# Designing a minibinder against an L-PSP family endoribonuclease

The target is an endoribonuclease L-PSP family protein from Alphaproteobacteria, or possibly one domain of it.

Target sequence: MTSGQLGITRDEAIPPSVTDQAELCFKAIAAILEEANMSFADVIRIAGFVTRREDFQDYMAVRDRYTMEPKPVSTLIVVGGFTRAEFLVEVEVTASKVF

Starting binder, 74 residues: SAEDILAKLVRKMRKKVKNGTALVITLRVNPGGIQLEIARVSAGDDEDEEEEEELEEEFEELFEEFEKELEEEN

Predicted starting complex, target first:
Amino acid sequence: MTSGQLGITRDEAIPPSVTDQAELCFKAIAAILEEANMSFADVIRIAGFVTRREDFQDYMAVRDRYTMEPKPVSTLIVVGGFTRAEFLVEVEVTASKVF
Amino acid sequence: SAEDILAKLVRKMRKKVKNGTALVITLRVNPGGIQLEIARVSAGDDEDEEEEEELEEEFEELFEEFEKELEEEN
């Protein structure tokens, strides 16, 4: 098994709603998976991290539009915050596909 | 852009994957950034250890190349 890690920063305007922020997250995930010839059908785990409990429903509505069968294991929790106060959500997925 | 560089890395990693090999991708995303972990895992009976070693070296070289490219973007 060989692995590597890489991170990038984005210098774009941060939309004010959790719905729009989650949409940006899921769109980015879908685009990167597509570059690997994968899709949300290959996602086995999703973790959502929101800063406000009141945002659960809005986050889940976005997550559910992207989720495919078979359904991944899903976790959703409230966290104290992120590196910037305007960030309301973070999404982590694990996808796996045998080629 | 940094996103274009990341997409190019993922595309190149996919091209290095042969039949019977798995890719495992973990993405952590918020509005300010993306953290990528990508792993190549042999999924079956792979009896060519020399070929596997070469693929591992190519994966490591790709990550190193793109880390440098991202540093230049910043």

The site comprises the target's strands Thr2–Thr9 and Val89–Val98, its helix Gln21–Ala36, and nearby loops. The binder pairs a strand with each of those strands and adds contacts from its two helices. Every structure and binding outcome here comes from computation, not experiment.

Each round mutates the parent, the best design so far. Mutated residues belong to the binder, and their contact partners to the target.

## Round 1

What follows from Ala22Thr, Gly32Phe, Ala39Gln and Phe63Ser? Ala22 touches Val98, Gly32 hydrogen-bonds to Arg10's backbone, Ala39 meets Ser3, and Phe63 covers Gly4 and Gln5.

Prediction: The variant is predicted to bind worse. Phe32 adds contacts with Thr9 and Phe87, but Ser63 only grazes the target. Losing the aromatic cover over that strand may outweigh the gain.

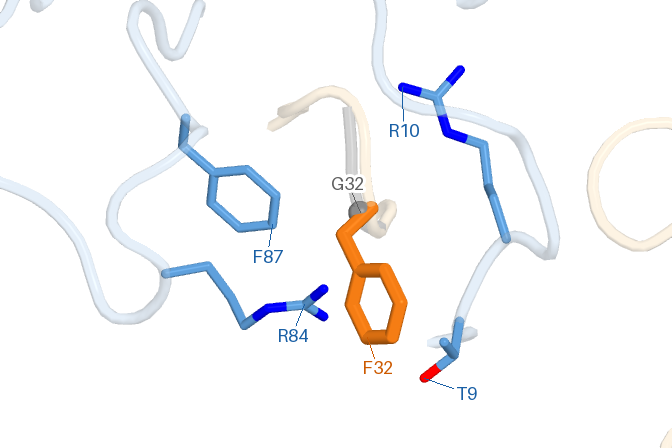
Gly32Phe near the target's Thr9, Arg10 and Phe87, with the old side chain gray, the new one orange and target residues blue. Dashes in these pictures mark polar contacts in a single prediction; some don't hold up in repeat predictions, and the text doesn't count them.

## Round 2

Ala2 touches Ile8, Asn19 grazes Phe99, Leu23 rests on Phe99, and Leu70 contacts Leu6 and Ile8. How do Ala2Lys, Asn19Asp, Leu23Phe and Leu70Ala fare?

Prediction: Worse binding is expected. Lys2 hydrogen-bonds to Thr9 and Phe23 reaches Ala36, but Ala70 loses contact, probably leaving the target's Leu6 and Ile8 less buried.

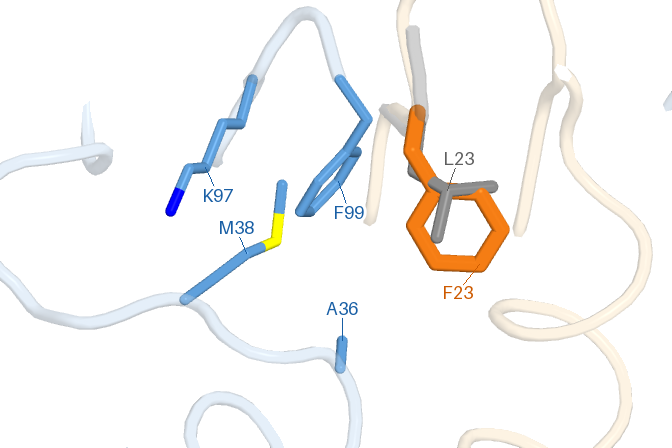
Leu23Phe beside the target's Ala36, Met38 and Phe99.

## Round 3

What do Val10Ile, Arg14Lys, Arg28Gln and Glu60Leu do? Val10 and Arg14 lie against the target helix around Ala36, Arg28 forms salt bridges with Glu90 and Glu92, and Glu60 skims Thr2.

Prediction: This design is predicted to bind worse. Lys14 hydrogen-bonds to Asn37 but leaves Phe99. Gln28 hydrogen-bonds to Glu92, yet cannot offset the negative charge there, a plausible cost.

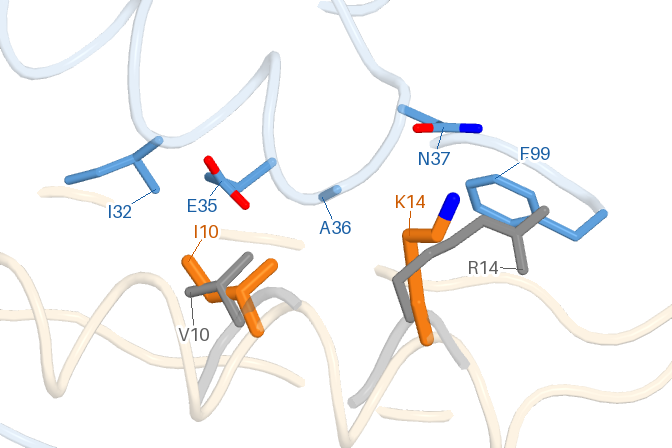
Arg14Lys and Val10Ile near the target's Glu35, Ala36, Asn37 and Phe99.

## Round 4

Ala2 touches Ile8, and Glu3 pairs with Arg10 close to the like-charged Glu12. Ala7 meets Glu35, while Pro31 contacts Ile14, Gln21 and Phe87. What comes of Ala2Gln, Glu3Leu, Ala7Lys and Pro31Met?

Prediction: The design is predicted to bind better and becomes the parent, carrying all four mutations forward. Gln2 hydrogen-bonds to Thr9, Leu3 sits against Ile8 and Ile32, Lys7 stays on Glu35, and Met31 extends to Pro15 and Leu24. Greater nonpolar burial and the added hydrogen bonding could both help, though their shares cannot be separated.

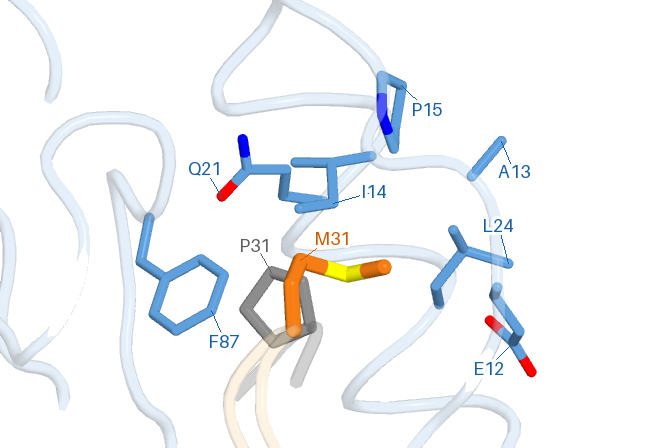
Pro31Met among the target's Ile14, Pro15, Gln21, Leu24 and Phe87.

## Round 5

How does the binder respond to Val10Asn, Leu27His, Arg28Asn and Leu70Asn? Val10 touches Glu35 and Ala36, Leu27 lies on Ile29 and Ile32, Arg28 pairs with Glu90 and Glu92, and Leu70 covers Leu6 and Ile8.

Prediction: It is predicted to bind far worse, and no reliable bound arrangement emerges. Polar groups probably suit these nonpolar patches poorly, and the charge facing the glutamates is gone too.

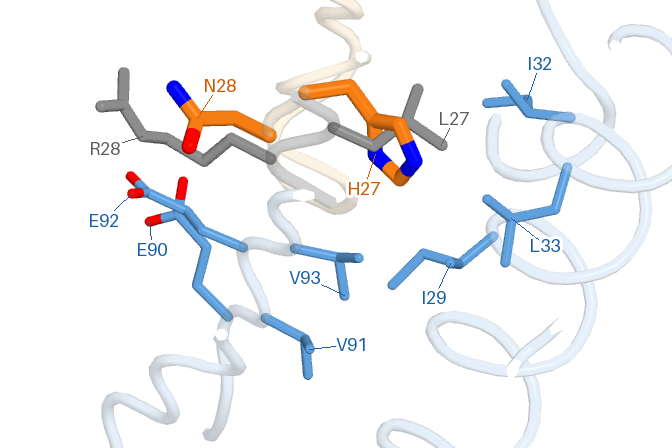
Leu27His and Arg28Asn with the target's Ile29, Ile32, Glu90 and Glu92.

## Round 6

The binder's Leu6 touches the target's Leu6 and Ile8, Arg28 pairs with Glu90 and Glu92, Val29 meets Cys25 and Ile29, and Arg40 bonds to Thr2's backbone. What about Leu6Ala, Arg28Glu, Val29Phe and Arg40Leu?

Prediction: The model has this variant binding worse. Glu28 sets negative charge beside the glutamates, which likely repel it. Ala6 touches only Ile32 and Leu40 loses contact, although Phe29 gains Ala28.

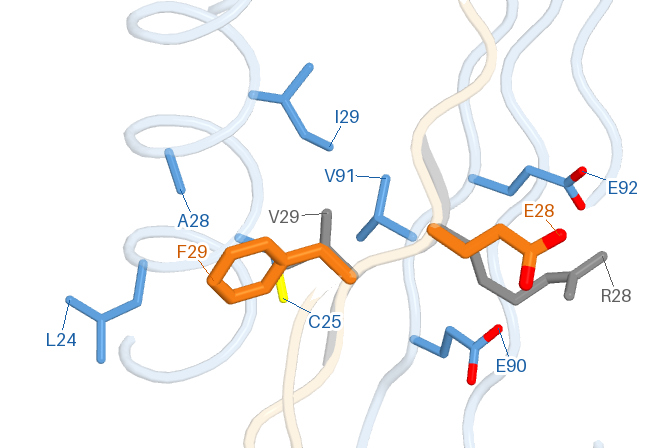
Val29Phe and Arg28Glu near the target's Cys25, Ala28, Glu90 and Glu92.

## Round 7

Where do Gln2Leu, Arg11Leu, Leu23Glu and Leu27Ile lead? Gln2 hydrogen-bonds to Thr9, Arg11 forms a salt bridge with Glu35, Leu23 touches Phe99, and Leu27 contacts Ile29 and Ile32.

Prediction: Far worse binding is predicted. Ile27 adds Leu33, but the leucines replace neither the Thr9 bonding nor the salt bridge. Glu23 also puts charge against Phe99's ring, probably a poor match.

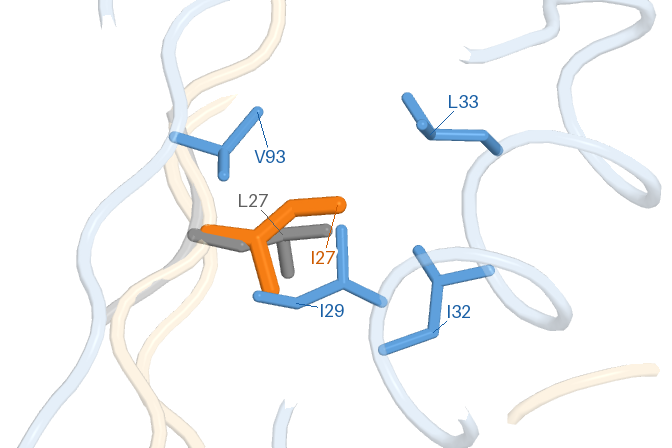
Leu27Ile beside the target's Ile29, Ile32, Leu33 and Val93.

## Round 8

Val29 touches Cys25 and Ile29, while Ile34 touches Ile8, Arg10 and Ile32. Glu37 meets Gln5, and Glu56 hydrogen-bonds to Thr2. What is the effect of Val29Ala, Ile34Val, Glu37Asp and Glu56Lys?

Prediction: Modelled binding is about the same, so the parent stays. Ala29 and Val34 keep their backbone hydrogen bonds to Val91 and Ile8. That pairing may matter more than the side-chain contacts lost at positions 34 and 56.

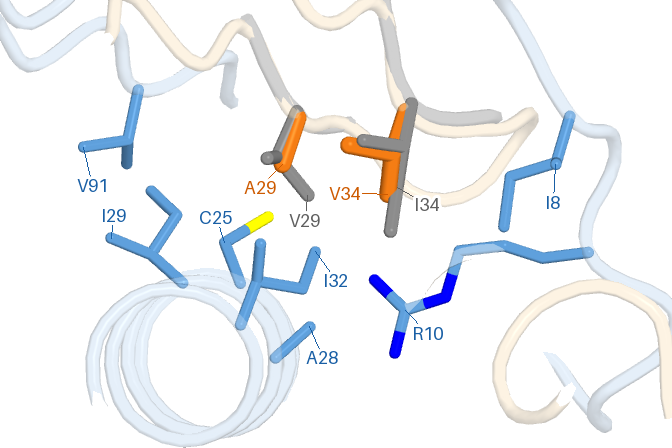
Val29Ala and Ile34Val near the target's Ile8, Cys25, Ile29 and Val91.

## Round 9

What happens with Arg11Tyr, Arg14Glu, Ile38Leu and Glu67Ser? Arg11 pairs with Glu35, Arg14 spans Ala36, Asn37 and Phe99, Ile38 bonds to Gly4's backbone, and Glu67 touches Leu6.

Prediction: The result is predicted to bind far worse. Glu14 hydrogen-bonds to Asn37, but Tyr11 and Ser67 make no lasting contact, and Leu38 loses its backbone bond. Removing the salt bridge while loosening the strand pairing could explain the drop.

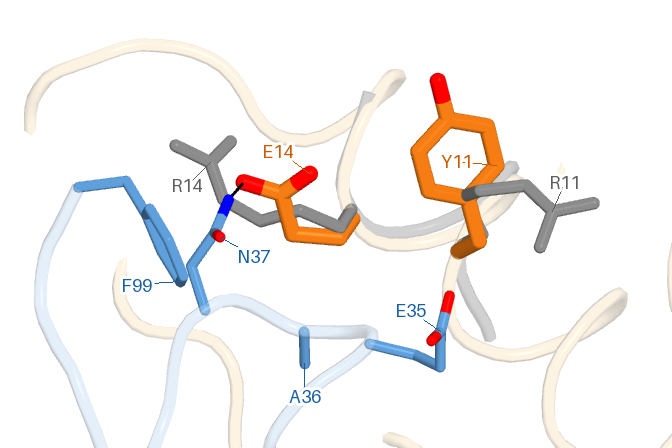
Arg14Glu and Arg11Tyr by the target's Glu35, Asn37 and Phe99.

## Round 10

Gln2 bonds to Thr9, Arg14 spans Ala36, Asn37 and Phe99, Ile38 pairs with Gly4, and Glu60 grazes Thr2. How do Gln2Met, Arg14Glu, Ile38Phe and Glu60Leu compare?

Prediction: Binding is expected to be worse. Glu14 and Phe38 preserve their predecessors' contacts, but Met2 gives up the Thr9 hydrogen bonding. That loss may contribute, as may reversing the charge at position 14, not far from the target's Glu35.

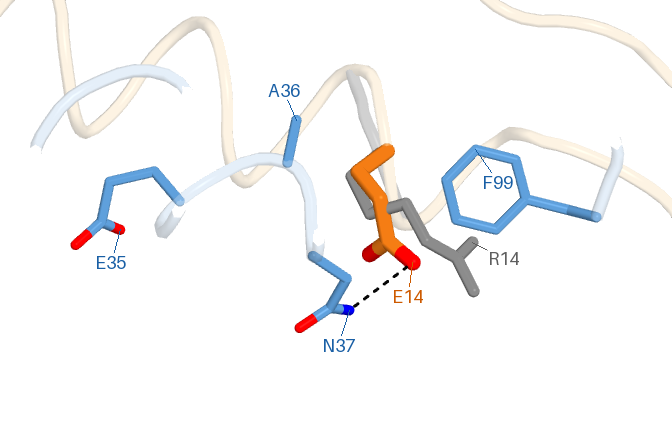
Arg14Glu with the target's Glu35, Ala36, Asn37 and Phe99.

## Round 11

What do Val24Ile, Asn30Ser, Leu36Ile and Glu67Tyr bring? Val24 skims Thr94 through Ser96, Asn30 hydrogen-bonds to Glu90, Leu36 bonds to Leu6's backbone, and Glu67 also touches Leu6.

Prediction: Predicted binding hardly changes, and the parent is kept. Ser30 drops the Glu90 hydrogen bond, while Ile36 keeps the strand pairing and leans on Leu6. Small gains and losses may cancel.

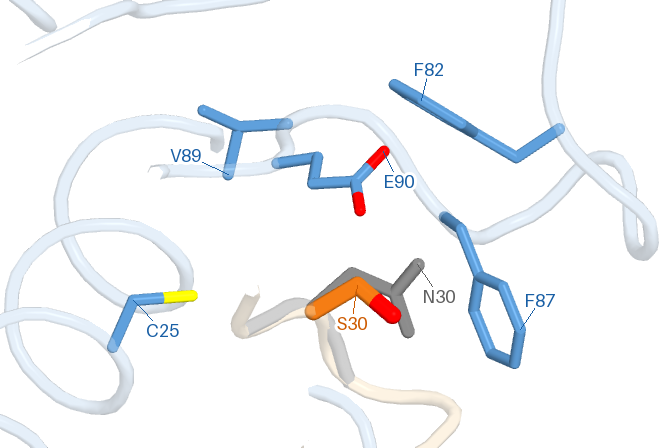
Asn30Ser near the target's Phe87, Val89 and Glu90.

## Round 12

Val17 touches Phe99, Val29 meets Cys25 and Ile29, and Leu36 and Arg40 pair with the backbones of Leu6 and Thr2. What results from Val17Leu, Val29Phe, Leu36Met and Arg40Tyr?

Prediction: The variant is predicted to bind about as well as the parent, which stays. Phe29 reaches Ala28 and Ile32, Met36 rests on Leu6, and Tyr40 adds contact with Thr2, while Leu17 slips away from Phe99. Extra contact alone appears insufficient.

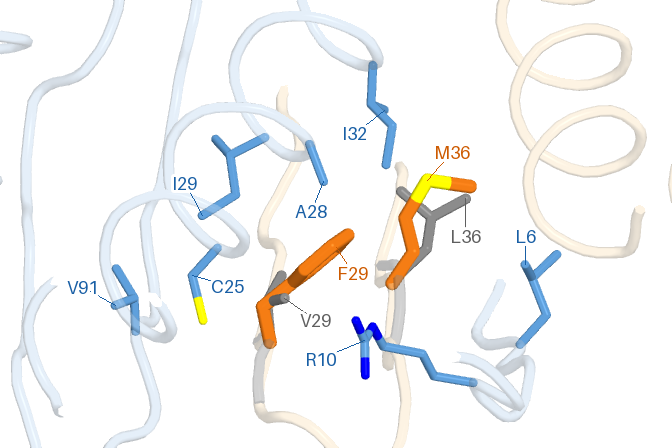
Val29Phe and Leu36Met with the target's Leu6, Cys25, Ala28 and Ile32.

## Round 13

How do Leu6Trp, Leu23Val, Met31Arg and Ile38Val play out? The binder's Leu6 touches the target's Leu6 and Ile8, Leu23 meets Phe99, Met31 fills the pocket by Ile14, Pro15 and Leu24, and Ile38 pairs with Gly4.

Prediction: This combination is predicted to bind worse. Trp6 moves to Gly4 and Ile32, and Val38 pairs with Thr2 instead, suggesting a displaced target strand. Arg31 loses Pro15 and brings charge into a largely nonpolar pocket.

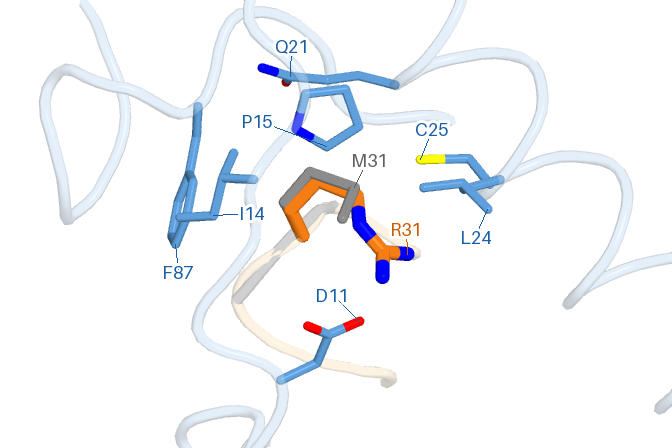
Met31Arg among the target's Ile14, Gln21, Leu24 and Phe87.

## Round 14

Leu9 grazes the target's Leu6, Ala22 touches Val98, Leu23 meets Phe99, and Glu47 has no lasting contact. What do Leu9Tyr, Ala22Gln, Leu23Met and Glu47Val produce?

Prediction: Better binding is predicted, and this design becomes the parent with all four mutations. Gln22 adds a hydrogen bond to Ser96. Met23 touches Ala36, Met38 and Phe99 together, which none of Leu, Phe, Glu or Val does here, perhaps thanks to its long, flexible nonpolar chain. Tyr9 and Val47 stay off the target, so any contribution from them is probably indirect.

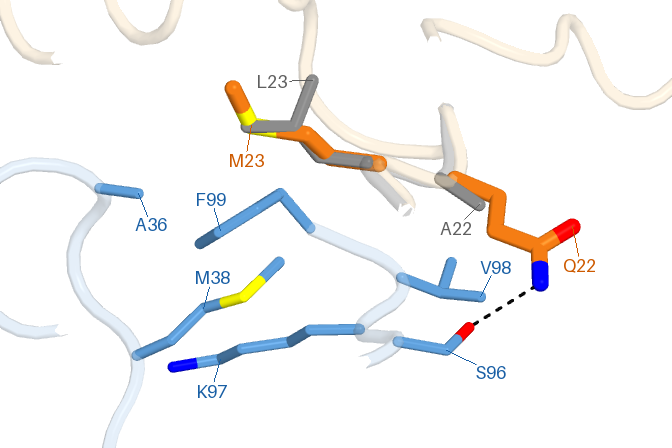
Leu23Met and Ala22Gln beside the target's Ala36, Met38, Ser96 and Phe99.

## Round 15

What follows from Lys7Ser, Arg11Leu, Gly33Ala and Leu36Asp? Lys7 and Arg11 engage Glu35, Gly33 skims Ile8 through Arg10, and Leu36 contacts Leu6 through both backbone and side chain.

Prediction: The binder is predicted to bind far worse, and its pose shifts. None of the new residues holds the target. Likely causes are the loss of positive charge at Glu35 and an aspartate where the target's Leu6 had a nonpolar partner.

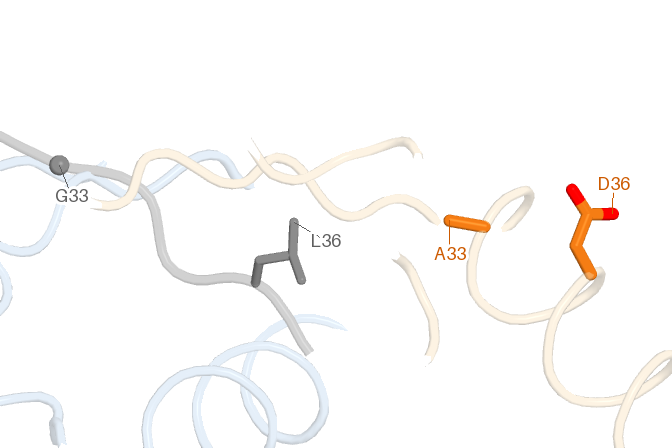
Close-up of Leu36Asp and Gly33Ala.

## Round 16

Gln2 bonds to Thr9, Val10 touches Glu35 and Ala36, Gly32 pairs with Arg10, and Phe66 covers Leu6 and Ile8. How do Gln2Trp, Val10Tyr, Gly32Ser and Phe66Tyr fare?

Prediction: Computed binding is far worse. Trp2 moves to Ile32, Ser32 loses the backbone bond, and Tyr66 loses contact. The changes together seem to dislodge the target's first strand.

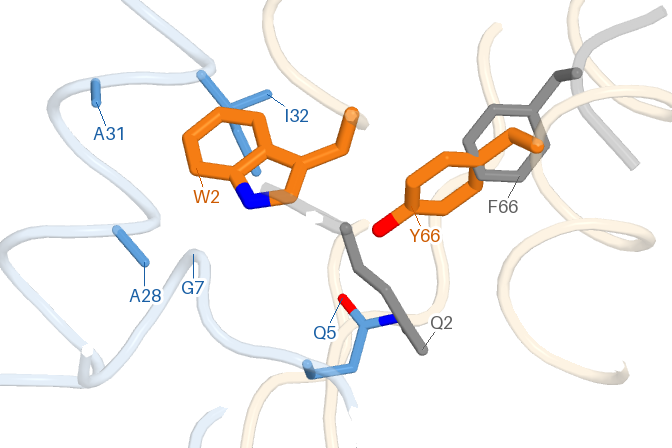
Gln2Trp and Phe66Tyr with the target's Gln5, Gly7, Ala28 and Ile32.

## Round 17

What comes of Thr21Ile, Val29Tyr, Phe63Thr and Phe66Met? Thr21 bonds to Phe99's backbone, Val29 meets Cys25 and Ile29, Phe63 covers Ser3 through Leu6, and Phe66 covers Leu6 and Ile8.

Prediction: It is predicted to bind worse. Ile21 and Tyr29 keep their backbone bonds, but Thr63 touches only Thr2 and Met66 loses contact. The binder's Gln2 also releases Thr9, suggesting that the phenylalanines help hold that strand.

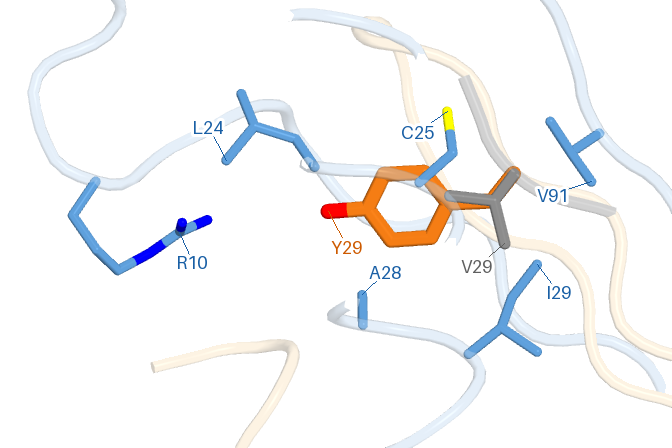
Val29Tyr near the target's Cys25, Ala28, Ile29 and Val91.

## Round 18

Asn19 grazes Phe99, Val24 skims Thr94 through Ser96, Val41 touches Met1, and Phe66 covers Leu6 and Ile8. What do Asn19Lys, Val24Ile, Val41Ile and Phe66Leu change?

Prediction: Expected binding is essentially level, so the parent stays. Lys19 settles on Phe99, and Leu66 loses Ile8 but keeps Leu6. Unlike the tyrosine and methionine variants, this one retains some cover from position 66, which may be enough.

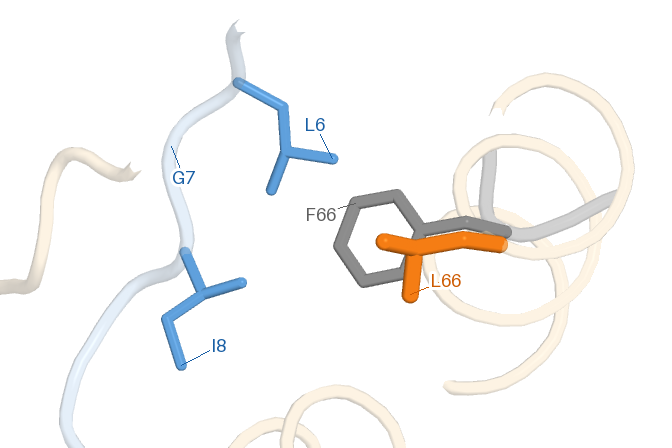
Phe66Leu beside the target's Leu6, Gly7 and Ile8.

## Round 19

Where do Leu6Tyr, Ile34Met, Glu56Lys and Leu70Lys lead? The binder's Leu6, Ile34 and Leu70 all touch the target's Ile8, and Glu56 meets Thr2.

Prediction: The variant is predicted to bind worse. Tyr6 and Met34 only brush the target, and neither lysine holds it. Glu56Lys is tolerated in round 8, so disruption around Ile8, including the backbone bond lost at position 34, is the likelier cause.

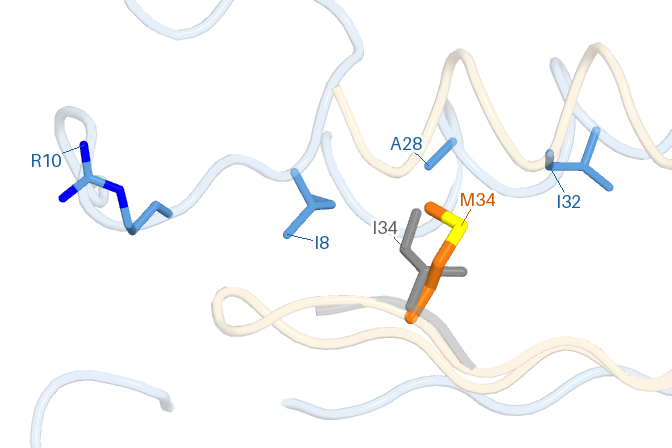
Ile34Met near the target's Ile8, Arg10, Ala28 and Ile32.

## The best design

The round 14 design is best overall and is predicted to bind better than the start, with a confidently modelled interface. It carries Ala2Gln, Glu3Leu, Ala7Lys, Leu9Tyr, Ala22Gln, Leu23Met, Pro31Met and Glu47Val.

Final sequence: SQLDILKKYVRKMRKKVKNGTQMVITLRVNMGGIQLEIARVSAGDDVDEEEEEELEEEFEELFEEFEKELEEEN

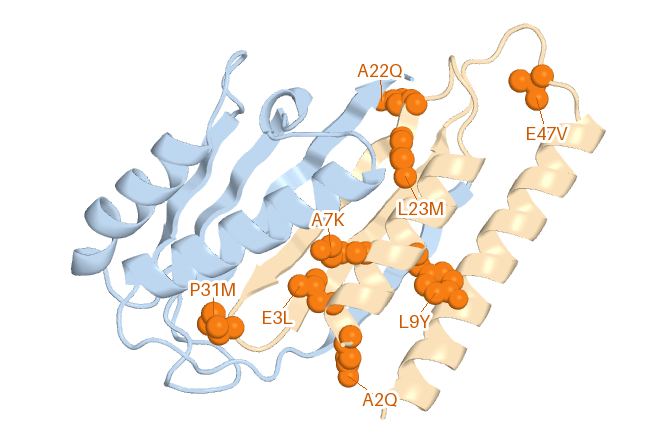
The final complex, target pale blue and binder pale orange, with side chains that differ from the start as orange spheres.

## What this target wants

Because mutations come in groups, single-position preferences are inferences. The predictions favor preserving backbone pairing along both target strands, through binder positions 21–29 and 32–40. They also favor nonpolar cover for the target's first strand: leucine at binder positions 3, 6 and 70, phenylalanine at 63, phenylalanine or leucine at 66, isoleucine or valine at 34, and leucine, isoleucine or methionine at 36.

On the target helix and its neighboring pockets, the favored binder residues are Val10, Leu27, Met23 and Met31, while position 29 accepts alanine through phenylalanine. Polar support comes from the binder's Gln2 and Gln22, facing the target's Thr9 and Ser96, and from Arg11 and Arg28, facing Glu35 and Glu92. Every design lacking Arg11 is predicted to bind far worse.

The predictions disfavor removing those arginines or Arg14, putting charge on the nonpolar patches, shrinking the side chain at binder position 63, and replacing the binder's Leu6 or Gly32.